# A minibinder against a Dendrobium pectinesterase inhibitor domain

The target is a pectinesterase inhibitor domain-containing protein from Dendrobium, possibly one domain of a longer chain. Its site spans several helices, mixing acidic side chains with nonpolar ones.

Target sequence: MKISSLLFALLILLHQQLPTVNASVEKICKQVALEKGGDYDFCLKSLQRDPKSSTASTAGLALIATRRAKEDFRSALATVKKLLRGNITDNDKSSLAVCAEVYDDGVYILREAIGAIRSGTRDDAITYLSASLTDVSTCSDTFDEFAANKTMVAKVDADAAKISTLALEIATLM

Starting binder sequence: EFKLTRSRLLKYFAARLPILDPTGDDEDKEEFERLFEEYADALENGDGDPLEVFIQFARDAREFRRRR

Predicted complex (target, then binder):
Amino acid sequence: MKISSLLFALLILLHQQLPTVNASVEKICKQVALEKGGDYDFCLKSLQRDPKSSTASTAGLALIATRRAKEDFRSALATVKKLLRGNITDNDKSSLAVCAEVYDDGVYILREAIGAIRSGTRDDAITYLSASLTDVSTCSDTFDEFAANKTMVAKVDADAAKISTLALEIATLM
Amino acid sequence: EFKLTRSRLLKYFAARLPILDPTGDDEDKEEFERLFEEYADALENGDGDPLEVFIQFARDAREFRRRR
């Protein structure tokens, strides 16, 4: 085999050795970034965590992101419940009580979003995902309303917001 | 006056209205709107703790959705 043919074959293999992202994940994350103003790197990182993403349709990728959002809402709820049992101010308690209610609602809403994606009812899925984003914004906004310490939930609320936004962006591409 | 809390209630309601009424103009939409107005009136009249009013509305909206 000539050296130029071996280098060409190696370059093709190196191109195909990109991190386990298949064409559909990279394509969807490019569309999210270009068409929805989304975060390309976060999209790749979030979807690549699920090995099923390599063979998923757009609806399958929306499902992966929505299930991840549900897990993040469940984790956020657990964090808030733990904080409510601690030694906190009355203002923190008021804000955390709102957060607990909206994260619990968000777990339910995202379960419905999963069902809508699986049944092919795109507009319902978008509606449920949009509602889950109002849960996140309601939690963060209540800390401002009660002049409470927002740092207690900053990470879990931001994580829930980012993944729910991604799930919605992918769902709009279905 | 609890304008900030009322604004959150309106935001919460608006996001849920399309979920309840995929076919439009049915009794469920009117009943849900009536539910919102009851809680909004409670906030305006100072009936109870505004935090508890919001939390109870969120729970009733969730339960209303489950029955549909």

The 68-residue binder meets the site with helices 1 and 3. Residues numbered 94 and above belong to the target, and all substitutions are in the binder. Each candidate is compared with the template, the best design so far. All structures and outcomes are model predictions, untested by experiment.

## The acidic patch and its neighbours

The first candidate combines P22→A and R62→K, which together seem to help predicted binding. K62, on helix 3, keeps the arginine's salt bridge to target D104, adds one to E101 and rests against D105. A22, on helix 1, only grazes D124. The added charge pairing may explain the gain, but neither substitution is tested alone. This becomes the template.

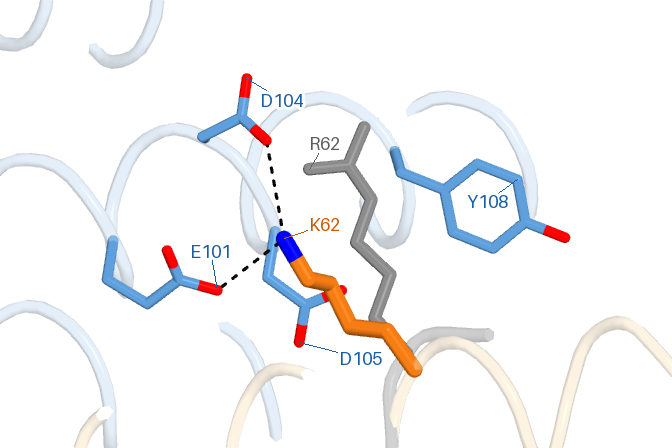
R62→K near target E101, D104 and D105, with the old side chain gray, the new one orange and target residues blue. Only one of the repeated predictions is pictured each time, with dashes for its possible hydrogen bonds; the description keeps to bonds found in a majority of the models.

Grafting R16→S onto the template greatly loosens its predicted grip. R16 reaches from helix 1 to form salt bridges with target D105 and D135 and a hydrogen bond with T134. Serine is short and uncharged, and the model finds no reliable placement for the binder. The template stays.

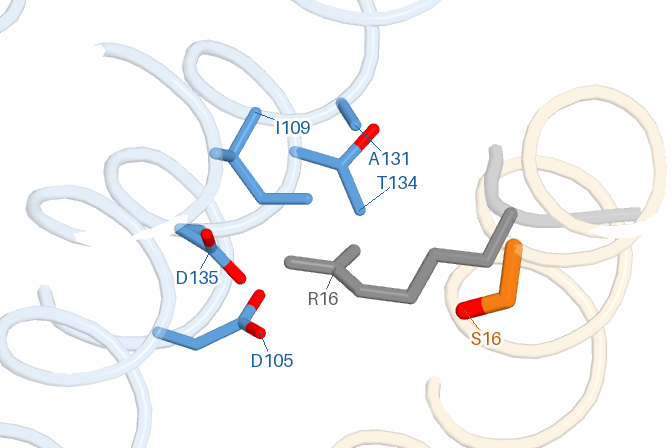
R16→S near target D105, T134 and D135.

The verdict on R16→L with R59→K is much poorer predicted binding, with no dependable complex. Leucine cannot replace R16's salt bridges, while lysine keeps the charge that pairs position 59, on helix 3, with target E101. Losing R16 is the likelier cause, and both substitutions are dropped.

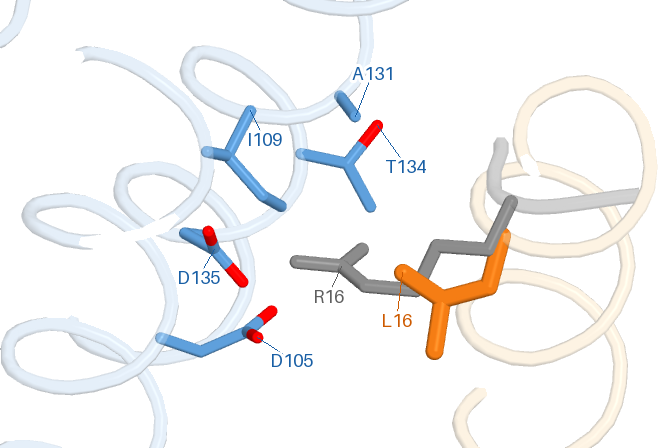
R16→L near target D105, T134 and D135.

The A15→N variant shows sharply reduced binding in the model and is discarded. A15 sits against target A131 and T134. The larger, polar asparagine probably does not fit there, though no trustworthy pose emerges to confirm a clash.

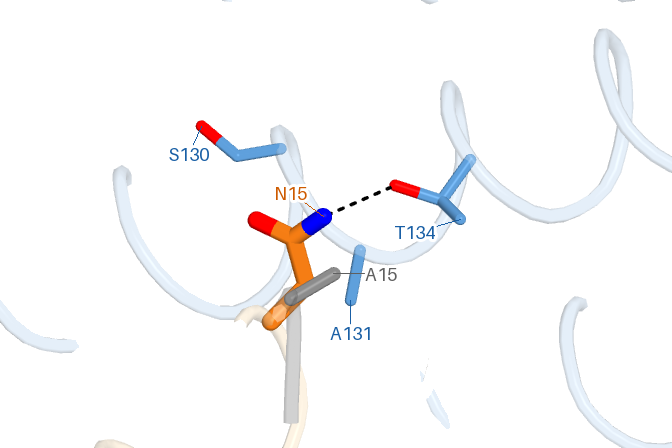
A15→N near target S130, A131 and T134.

## Along the face of helix 1

As far as predicted binding goes, R8→I is beneficial. In the template, R8 lies against target T138 and forms a salt bridge with E145. Isoleucine gives these up to pack against D141 and T142, which suggests that compact packing is worth more here than a flexible charge pair. This candidate becomes the template.

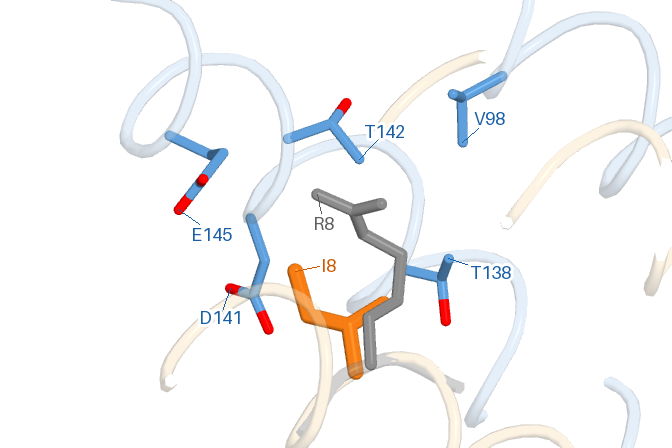
R8→I near target T138, D141, T142 and E145.

Combining I8→V and I19→A is expected to leave the binder far less able to bind. Both shrink nonpolar side chains, I8 against target D141 and T142 and I19 against Y128. The binder's placement becomes uncertain, plausibly through lost packing, but the blame cannot be divided. Neither is kept.

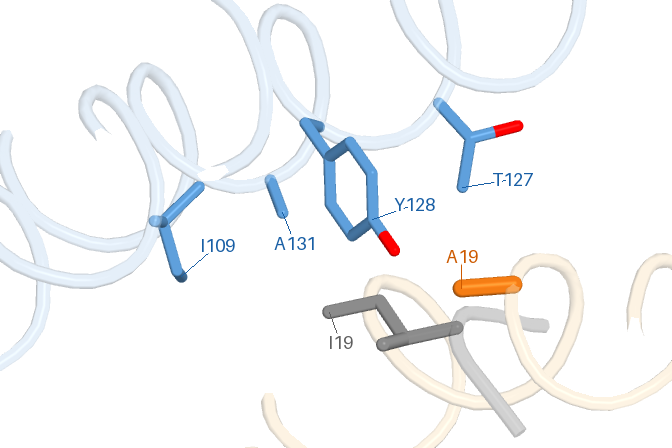
I19→A near target T127, Y128 and A131.

Y12→Q seems to hurt predicted binding badly. The tyrosine touches target V102 and hydrogen-bonds to D105. Glutamine bonds to D135 and T138 instead, and binder K11 loses its hydrogen bond to S137. The new polar contacts apparently cannot make up for the ring and its interactions, so Y12 stays.

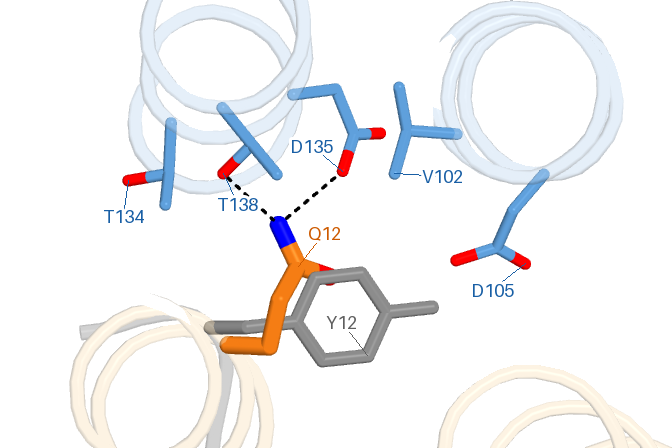
Y12→Q near target V102, D105, D135 and T138.

## Helix 3 and the surfaces it covers

Adding V53→I leaves the modelled grip essentially unchanged. Neither side chain makes lasting contact with the target, so the extra carbon has little to act on. The template keeps V53.

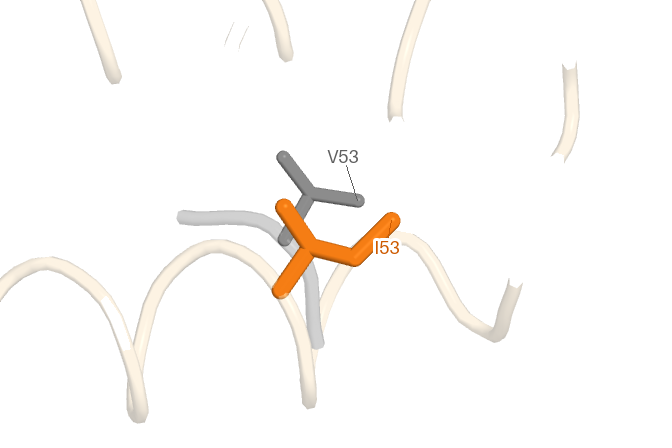
V53→I, with no target residue close enough to draw.

For R16→T with R65→L, the prediction is much poorer binding, and the pair is dropped. R16 bridges target D105 and D135, and R65 also pairs with D105. Both replacements are neutral, probably leaving those acids short of partners, and no convincing complex forms.

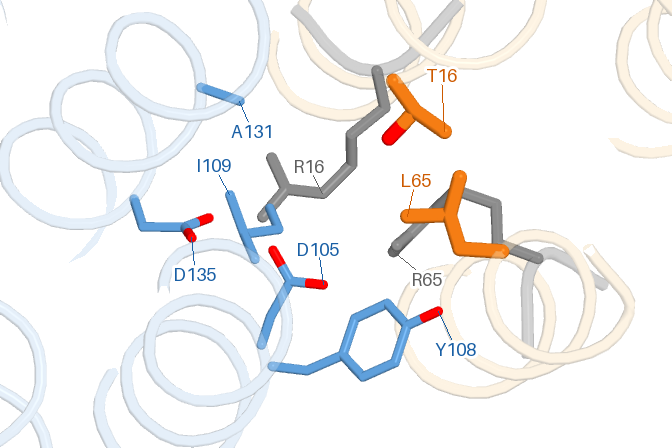
R65→L and R16→T near target D105, Y108 and D135.

The F54→H variant shows greatly reduced predicted binding and has no reliable pose. F54 covers target V98, V102 and T138. Histidine is also a ring, but smaller and more polar, which likely suits this greasy surface poorly. F54 stays.

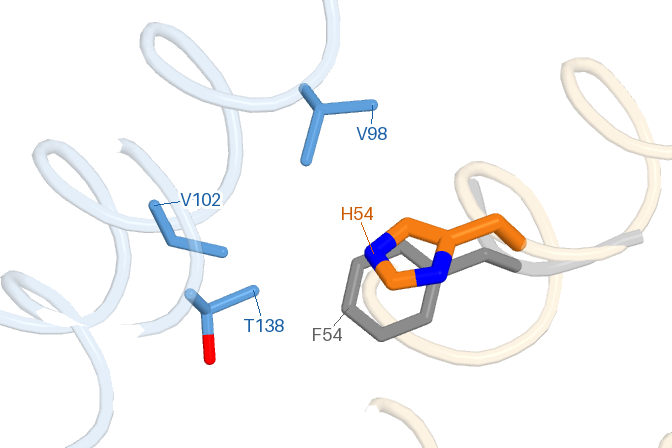
F54→H near target V98, V102 and T138.

For computed binding, L51→M is neutral. The leucine rests on target S94, while the longer methionine also reaches V98, T142 and F146. That wider contact brings no clear gain, and the template is unchanged.

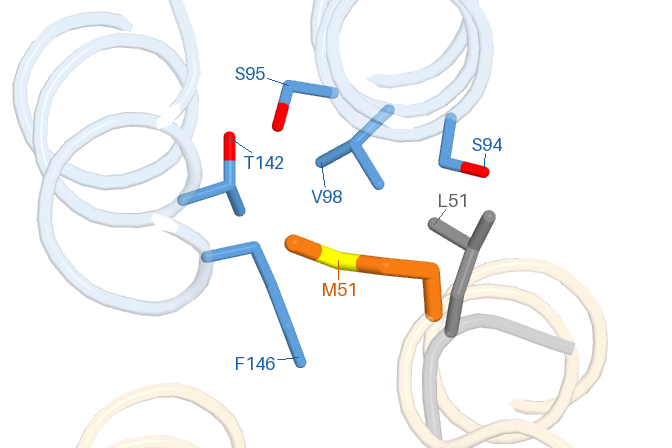
L51→M near target S94, V98, T142 and F146.

L51→K is expected to leave the binder about as able to bind as before. Lysine keeps the contact with target S94, adds a hydrogen bond to it and lies against F146. Its carbon chain may stand in for leucine while the charged tip stays exposed. It is not adopted.

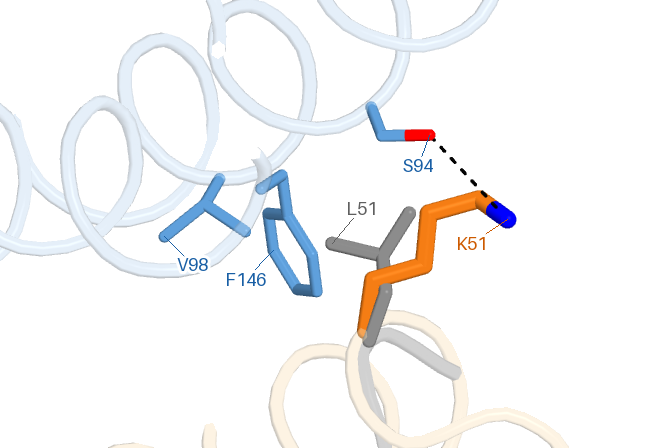
L51→K near target S94, V98 and F146.

L51→I seems not to matter for predicted binding. Isoleucine adds target V98 and F146 to the S94 contact, yet does no better. The position appears tolerant, and L51 remains.

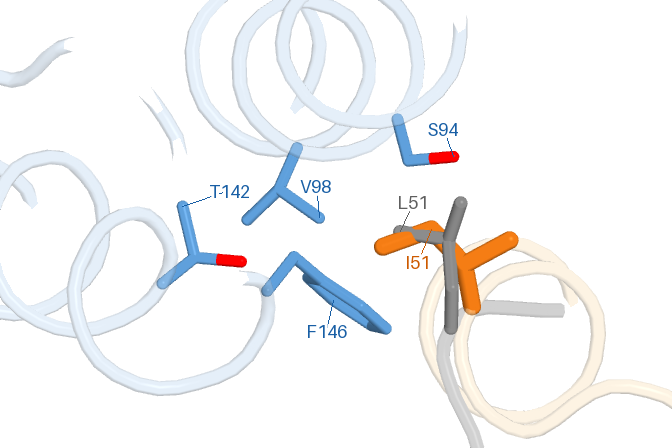
L51→I near target S94, V98 and F146.

## The ends of the binding helices

Grafting A22→P and R65→E onto the template loosens its predicted grip. Position 22 skims target D124 either way. E65 replaces a salt bridge to D105 with a nearby like charge, and binder Y12 loses contact with V102. Repulsion is a plausible cause, though the restored proline may contribute. Neither is carried forward.

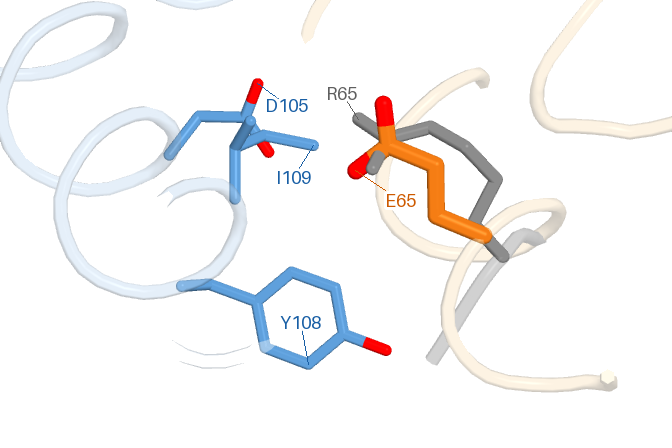
R65→E near target D105, Y108 and I109.

The bottom line on L4→I with K62→L is far poorer predicted binding, with no settled pose. L4 leans on target E145, and isoleucine changes its shape modestly. Leucine at 62 cannot form the lysine's salt bridges with E101 and D104, probably the greater loss. The template stays.

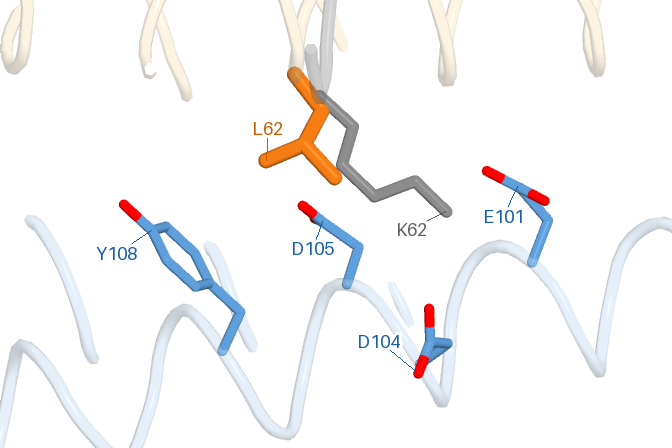
K62→L near target E101, D104 and D105.

The E1→S variant shows improved binding in the model and becomes the template. This terminal loop residue brushes target E145 as glutamate and F146 as serine. Binder L51 gains contact with T142, while K11 loses T134 and S137, and Y12 loses its hydrogen bond to D105. Removing a negative charge near E145 may help, but the contacts do not clearly explain the gain.

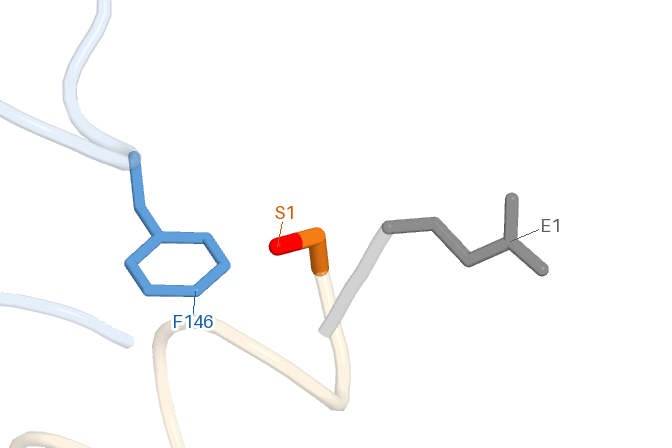
E1→S near target F146, with the old binder laid onto the new pose.

As far as predicted binding goes, I19→V with R65→V is strongly detrimental. V19 still touches target Y128, while V65 trades the D105 salt bridge for packing on Y108. Binder R66 also loses its bridge to D105, and L51 leaves T142. New hydrogen bonds from Y12 to D105 and R16 to the A131 backbone, plus I55 packing on E101, evidently do not compensate. Weaker charge pairing may be responsible, although V19 could share the blame. Both are dropped.

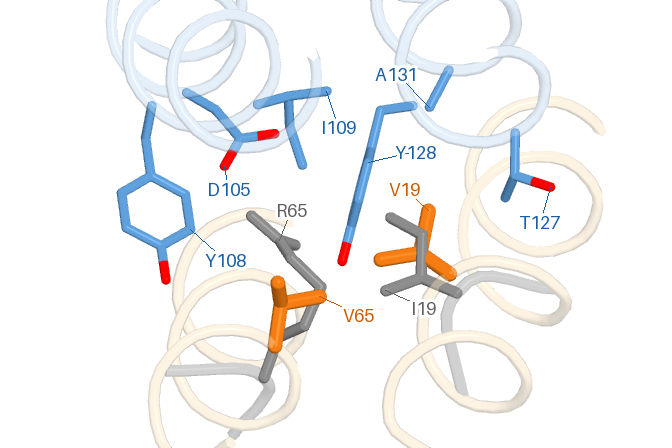
I19→V and R65→V near target D105, Y108 and Y128.

R16→S with P18→A is expected to leave the binder less able to bind. S16 has no stable contact in place of the bridges to target D105 and D135, and position 18 just skims T127 either way. Binder K11 gains a salt bridge to D141, Y12 a hydrogen bond to D105, and I19 contact with I109. The decline is milder than with R16→S alone, but the template has changed too, so P18→A cannot be credited. Neither is kept.

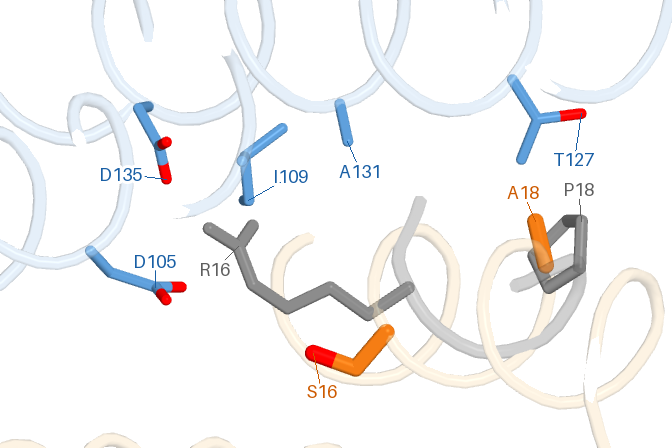
R16→S and P18→A near target D105, T127 and D135.

## The whole interface

The best design carries E1→S, R8→I, P22→A and R62→K. It is predicted to bind far better than the starting binder, with a confidently modelled interface.

Final binder sequence: SFKLTRSILLKYFAARLPILDATGDDEDKEEFERLFEEYADALENGDGDPLEVFIQFARDAKEFRRRR

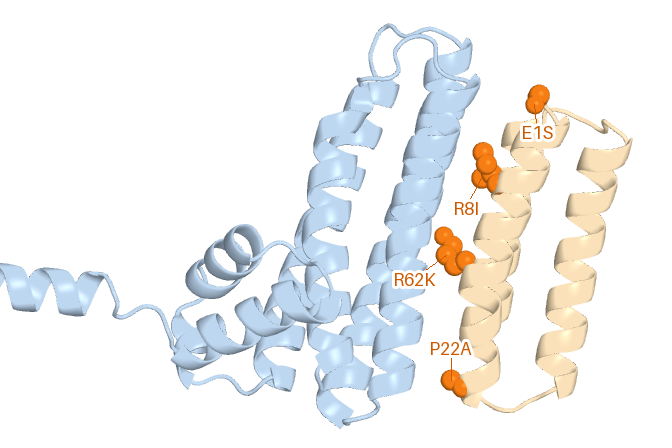
The final complex, with the target pale blue, the binder pale orange and side chains that differ from the start as orange spheres.

The predictions favor positive side chains facing the target's acidic patch: R16 for D105 and D135, R59 and K62 for E101, K62 also for D104, and R65 and R66 for D105. The evidence is firmest for R16, since positions 59, 62 and 65 change only in combinations and 66 is untested.

They also favor fitted packing, with aromatic F54 over V98, V102 and T138, Y12 against V102, small A15 against A131 and T134, and isoleucine rather than arginine at position 8 beside D141. I19 on Y128 looks worth keeping, though it is never varied alone. Position 51 accepts several side chains, and 53 lies off the interface.

The changes to avoid are neutral or acidic replacements for the charges at 16, 62 and 65, a larger polar residue at 15, and smaller, more polar substitutes for Y12 and F54.